# Mutating a minibinder against an Acidobacteriota response regulatory domain

Our target is a response regulatory domain-containing protein from an Acidobacteriota bacterium.

Target sequence: MNLARSAPTLLASAPGAIKASASEIDIRSIPVTRILIVDDNPAVRRYLRAILEQQESWKVCGEARTGAEALHQVLEATPDLVVLDYQMPDLNGVDVARQIAEMFPKLPILMVTLHLSTQLSEAAREAGVRGACAKQDIGSVVEAVDLLLHDKTYFPMNSTAPSA

Starting minibinder: NNEEEKEEKLKEEFMMSGLLFMFLLKNPEKYSFEEIKEVFEEIKELAKKDEELRKMFEKFEEKYEEFLKKQ

The two are predicted to dock like this:
């Protein structure tokens, strides 16, 4: 049985493809950004899904609770961005990020973690992570995701690379 | 160490469930009564495990009572 895709993408996004008259916008024609959430805490995953899907052009296309599940879901769900925890029962998020980046070097990864240090930020950046956010500042995740989707980075000032 | 990690996970779970609960209450047309009640009961169970969380839980009790009056 073929399951309907959880995030049926109407079409691959094309630059400038959305041309709506000033008086009418068909929201169903807006390209959908597919986000994978990786965190072993179900409360975190539920909250992240709720706030991310408030953005009508974003959809959570999958969830993972472990590093192994995350690697599988990147292949299966083909996300446009991964929100990735550091602390997981099998693998840490830096190791997972490194493996994802080897397979998909252009796939943006946002790390969301309880404790963000300069050392973790540097390790994450080296592994290919493009943004990091402490869970205490989880309200900033929407902004961080938006920046990463536009080829920007998001590293809080006090955890920025040594040149800062 | 595992004990500090378990305590941090408990606080994380309580914090995140509380944020979710408040979000659901602000969007009642998108979420069922059962979903809202489920999250409230999860916060209640988490609060039983730590005295500071139990005190913080009172705020969620007030919000839930307000929600029930509107049903």

Every structure and binding outcome here is a computed prediction, with no experimental measurement behind it.

## Step 1: E12F and L19F

With E12F and L19F in place, predicted binding falls sharply. Both sit on the binder's first helix. E12 makes a salt bridge with target K135 and a hydrogen bond to target N41, and phenylalanine can offer neither. F19 rests on target Y47 just as leucine does, while binder K9 loses its salt bridge to target D40. The missing polar bonds are the likely cost, though we cannot separate the two mutations.

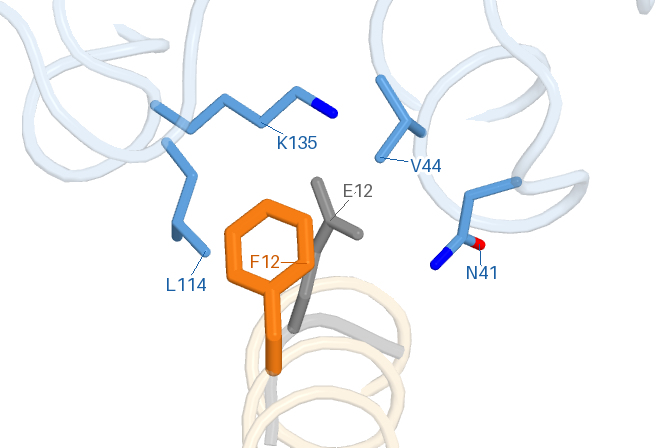
E12F beside target N41, V44, L114 and K135, with the old side chain gray, the new one orange and target residues blue. Here and below, any dashes link polar atoms that lie close in one sampled model; only those that persist from model to model count as bonds in the text.

## Step 2: K9F

Variant K9F is predicted to be strongly affinity-enhancing. This first-helix position gives up its salt bridge with target D40, and the new ring lies against target D40 and N41. An exposed salt bridge competes with water, so covering this loop with a flat side chain may be worth more. K9F is now the best design so far.

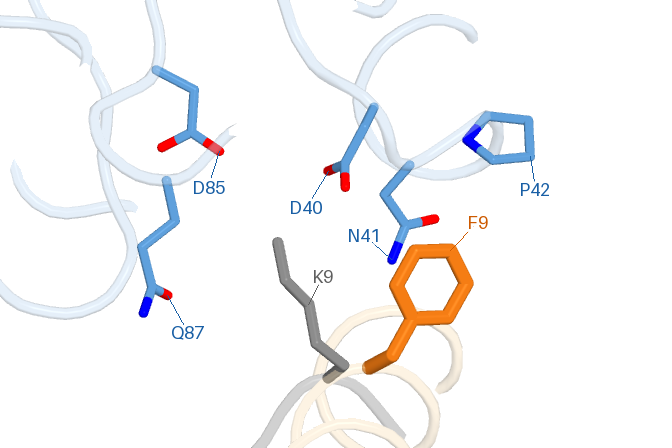
K9F with target D40, N41, P42, D85 and Q87.

## Step 3: M16W

M16W leaves us with a much weaker predicted binder. Midway along the first helix, methionine fits among target A43, V44, Y47 and I138. Tryptophan keeps those and adds target K135, but binder E8 and E12 lose their hydrogen bonds to target H115 and N41. The double ring may be bulky enough to disturb them.

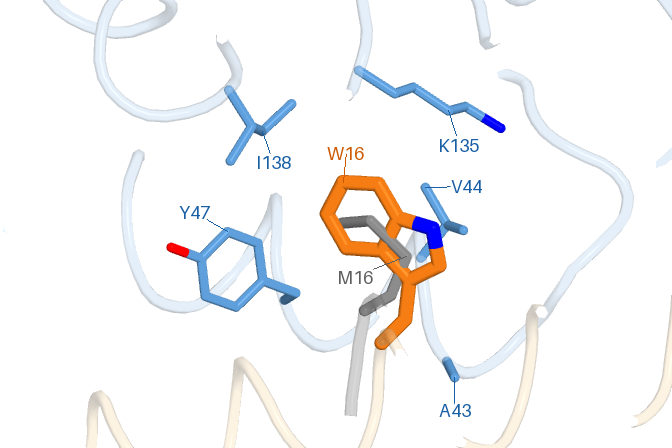
M16W among target A43, V44, Y47, K135 and I138.

## Step 4: E13R

Under E13R, interaction with the target is predicted to be strongly disfavoured. Glutamate and arginine both only graze target N41 and A43, so the contacts do not explain the drop.

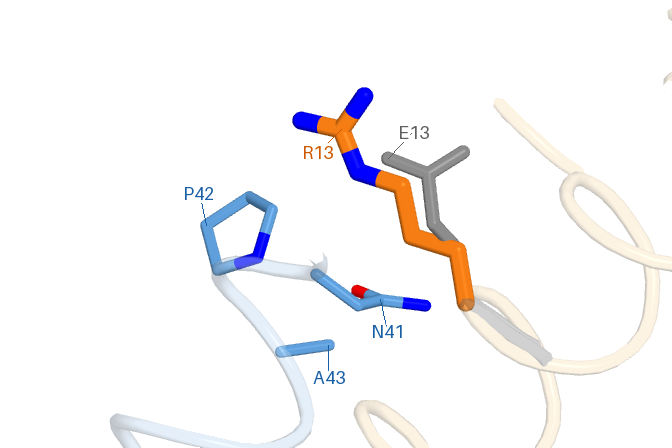
E13R near target N41, P42 and A43.

## Step 5: E13S and K69A

The E13S and K69A variant is expected to gain affinity. Serine forms a hydrogen bond to target N41, which the longer glutamate only brushes. Position 69, on the binder's third helix, has no lasting target contact either way. Serine is the more plausible contributor, but it is never tried alone. We carry both forward with K9F.

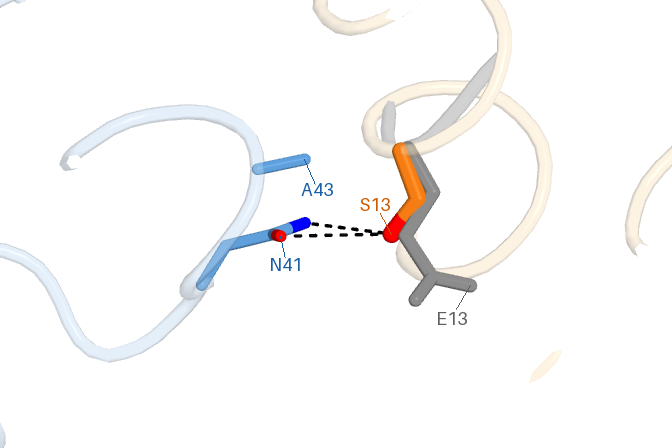
E13S beside target N41 and A43.

## Step 6: E12S and E35K

After E12S and E35K, the modelled binder holds on far more loosely than the best design so far. Serine is too short to keep the bonds to target K135 and N41, and hardly reaches target V44. On the second helix, position 35 loses only a glancing contact with target R46, so suspicion falls mainly on position 12.

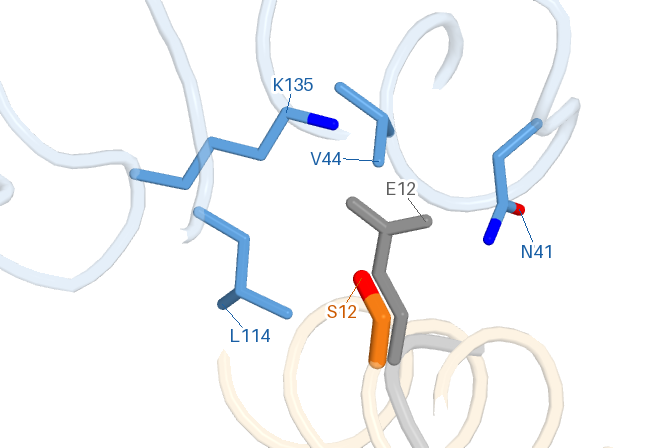
E12S with target N41, V44, L114 and K135.

## Step 7: L19Q

With L19Q in place, predicted binding stays about level. Leucine touches target Y47 and Q136; glutamine keeps Y47, which binder F23 now also reaches. A polar side chain seems acceptable here, but without a gain we keep leucine.

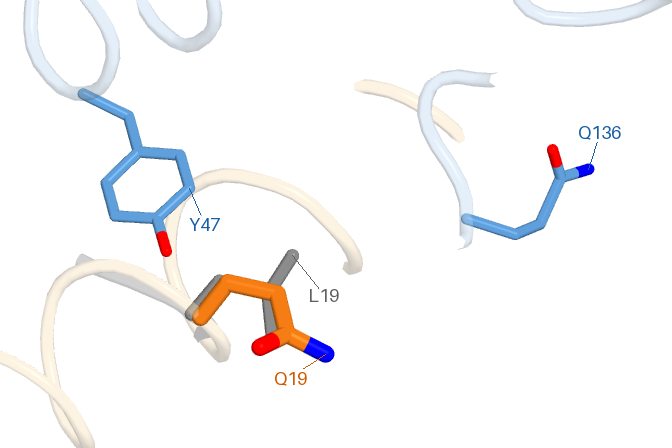
L19Q beside target Y47 and Q136.

## Step 8: M16K

Variant M16K is predicted to be strongly affinity-lowering. We get no reliable bound arrangement, so the lysine's contacts are unknown. A charge probably suits this site poorly, since methionine sits against nonpolar target A43, V44 and Y47 and next to positive K135.

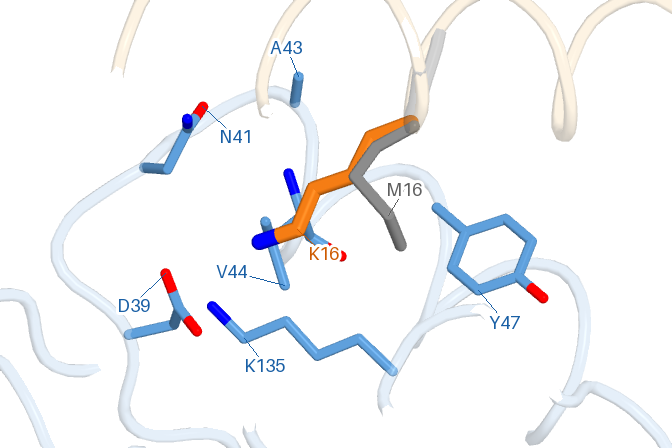
M16K laid onto the earlier design's pose, with target D39, N41, A43, V44, Y47 and K135.

## Step 9: E12K and E35D

E12K with E35D leaves a weaker binder in the prediction. Lysine still lies against target N41, V44 and L114, but the hydrogen bond to N41 and the salt bridge to K135 disappear. D35 loses its faint contact with target R46. Notice that E12 sits close to the negative target D39, yet removing that like-charge pairing brings no net benefit here.

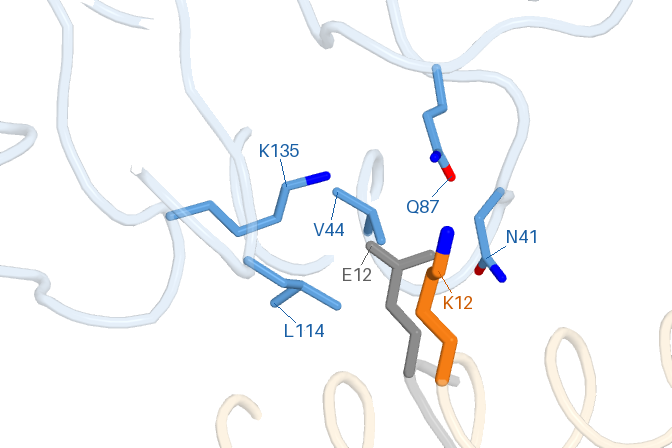
E12K with target N41, V44, Q87, L114 and K135.

## Step 10: F9L and M16H

Under F9L and M16H, the modelled interaction is heavily disfavoured. Leucine keeps target N41 but no longer covers D40. Histidine picks up target I138 and loses Y47, putting a polar ring into a largely nonpolar patch. Either change could be responsible.

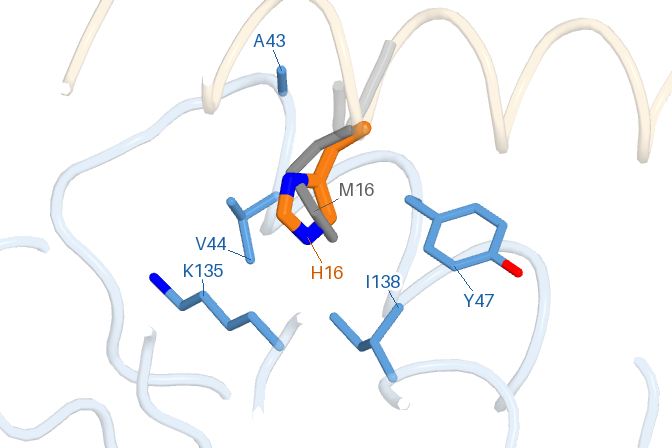
M16H among target A43, V44, Y47, K135 and I138.

## Step 11: E12Q and F23Y

The E12Q and F23Y variant is expected to lose affinity. Glutamine resembles glutamate without the charge: its salt bridge to target K135 becomes a hydrogen bond, and the bond to target N41 goes. Near the end of the first helix, tyrosine keeps target I51 and Q54 but loses A50. The charge may matter, although both sites give something up.

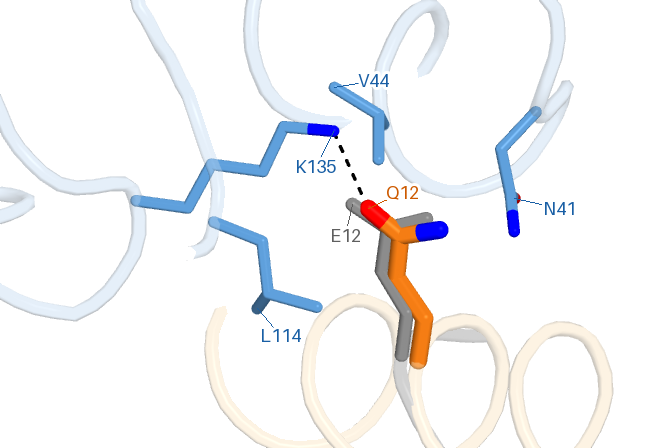
E12Q with target N41, V44, L114 and K135.

## Step 12: L20G

After L20G, the binder is predicted to grip much more loosely than the best design so far. Leucine lies against target R46 and Y47, whereas glycine scarcely meets Y47. We probably pay for the lost packing, and glycine may also destabilize the binder's first helix.

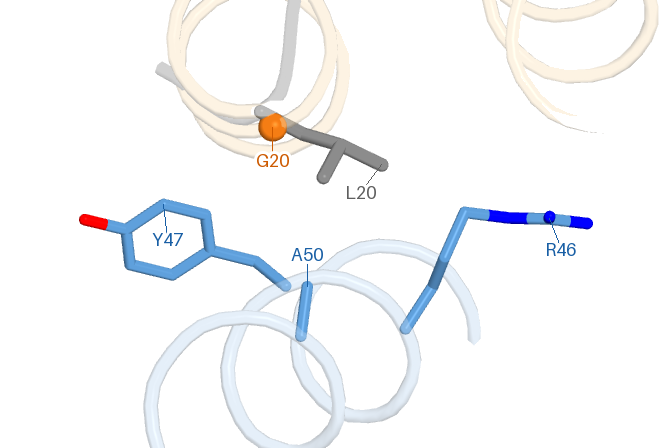
L20G facing target R46, Y47 and A50.

## Step 13: E12W and M15S

With E12W and M15S in place, computed binding falls steeply. Tryptophan touches target L114, K135 and Q136, but makes neither of glutamate's polar bonds. Serine gives up methionine's contact with target L114, and binder M16 loses target K135. Extra bulk at position 12 apparently does not cover these losses.

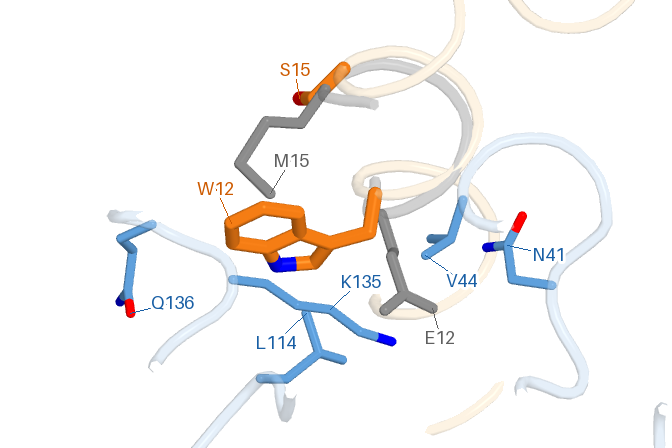
E12W and M15S with target N41, V44, L114, K135 and Q136.

## Step 14: F9M and E12Q

The F9M and E12Q variant is predicted to be markedly affinity-lowering. Methionine, like leucine before it, reaches target N41 but not D40. Glutamine again trades the salt bridge with target K135 for a hydrogen bond, and here leaves N41 altogether. Weakening both contacts with this loop may explain the size of the fall.

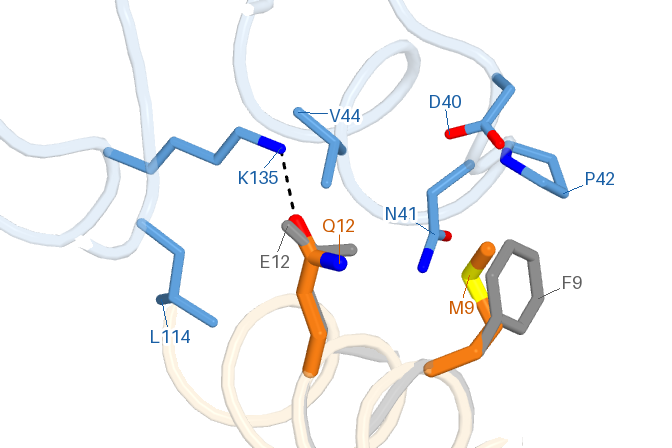
E12Q and F9M with target D40, N41, P42, V44, L114 and K135.

## Step 15: F23H and E38F

F23H with E38F leaves a binder predicted to be about equally good. Histidine keeps target I51 and Q54 but loses A50. On the second helix, position 38 exchanges a salt bridge with target R46 for packing against it. Both may be harmless, or they may offset each other; we keep neither.

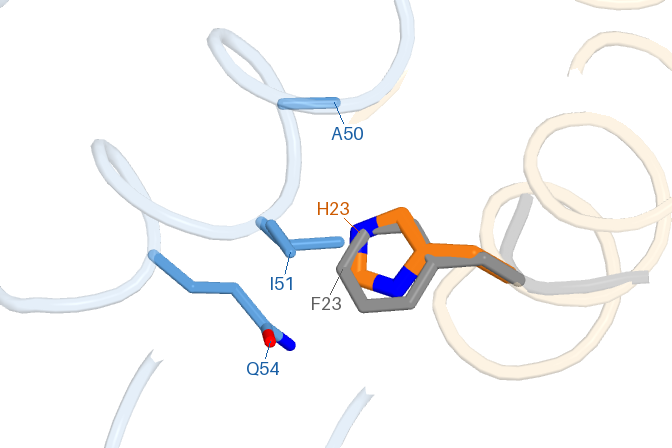
F23H beside target A50, I51 and Q54.

## Step 16: N27I and E38D

Under N27I and E38D, the predicted interaction is strongly disfavoured. N27, in the loop after the first helix, hydrogen-bonds to target Q54, which isoleucine's side chain cannot do. The shorter D38 loses the salt bridge to target R46 with nothing in its place. The binder also shifts, and its M16 loses target K135, so these outlying bonds may help position it.

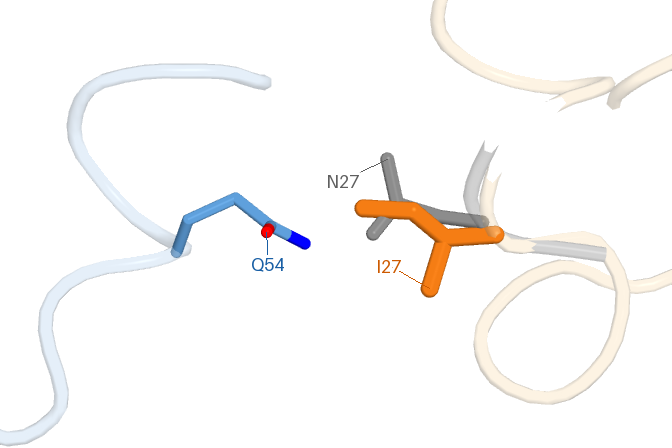
N27I beside target Q54.

## Step 17: E8K and F9W

The E8K and F9W variant is expected to lose affinity. Tryptophan keeps target D40 and N41 and adds P42, and binder K30 gains a hydrogen bond to the backbone of target Q54. But K8 loses glutamate's hydrogen bond to target H115 and only skims Q87. That loss may outweigh the gains, though tryptophan could itself be unfavourable.

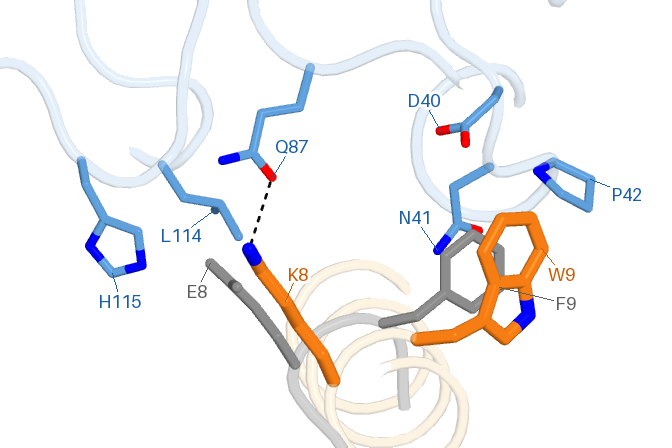
F9W and E8K with target D40, N41, P42, Q87, L114 and H115.

## Step 18: M16F and L20F

After M16F and L20F, the modelled binder holds on more tightly than the best design so far. F16 retains methionine's contacts and adds target I138. F20 keeps target R46 and Y47 and extends to A50. Binder S17 gains a hydrogen bond to target R46, although E12 now also sits near the negative target D40 and D85.

Phenylalanine at 16 plausibly fills the patch without tryptophan's bulk, histidine's polarity or lysine's charge. We keep both mutations and cannot divide the credit.

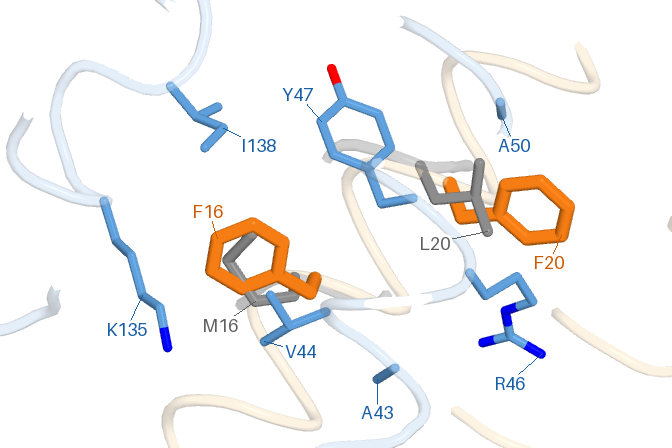
M16F and L20F with target A43, V44, R46, Y47, A50, K135 and I138.

## The final design

Our best design overall carries K9F, E13S, M16F, L20F and K69A. It is predicted to bind far better than the start, with a confidently modelled interface.

Final sequence: NNEEEKEEFLKESFMFSGLFFMFLLKNPEKYSFEEIKEVFEEIKELAKKDEELRKMFEKFEEKYEEFLAKQ

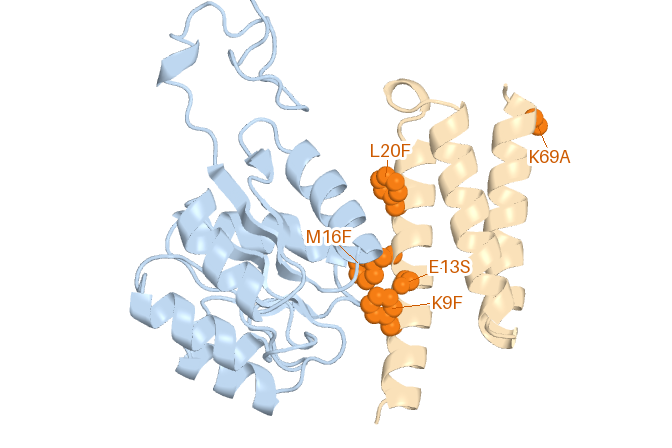
The final complex, with the target pale blue, the binder pale orange and side chains that differ from the start as orange spheres.

## What this target wants

The predictions favor a first helix that combines nonpolar packing with well-placed polar bonds. They favor phenylalanine at binder position 9, over target D40 and N41, and phenylalanines together at 16 and 20, along the target helix bearing A43, V44, Y47 and A50. F23 extends that surface to target I51 and Q54, while position 19 tolerates glutamine.

Among the polar residues, they favor glutamate at 12, bonded to target K135 and N41 despite the acids nearby. Every variant replacing it fares worse, though each carries a second mutation. The favored design also has binder S13 bonded to target N41, E8 to H115, and S17 and E42 to R46.

The clearest things to avoid are tryptophan or lysine at 16, arginine at 13 and glycine at 20. More tentatively, the predictions argue against leucine or methionine at 9, and against giving up the polar contacts of binder residues 8, 27 and 38 with nothing to replace them.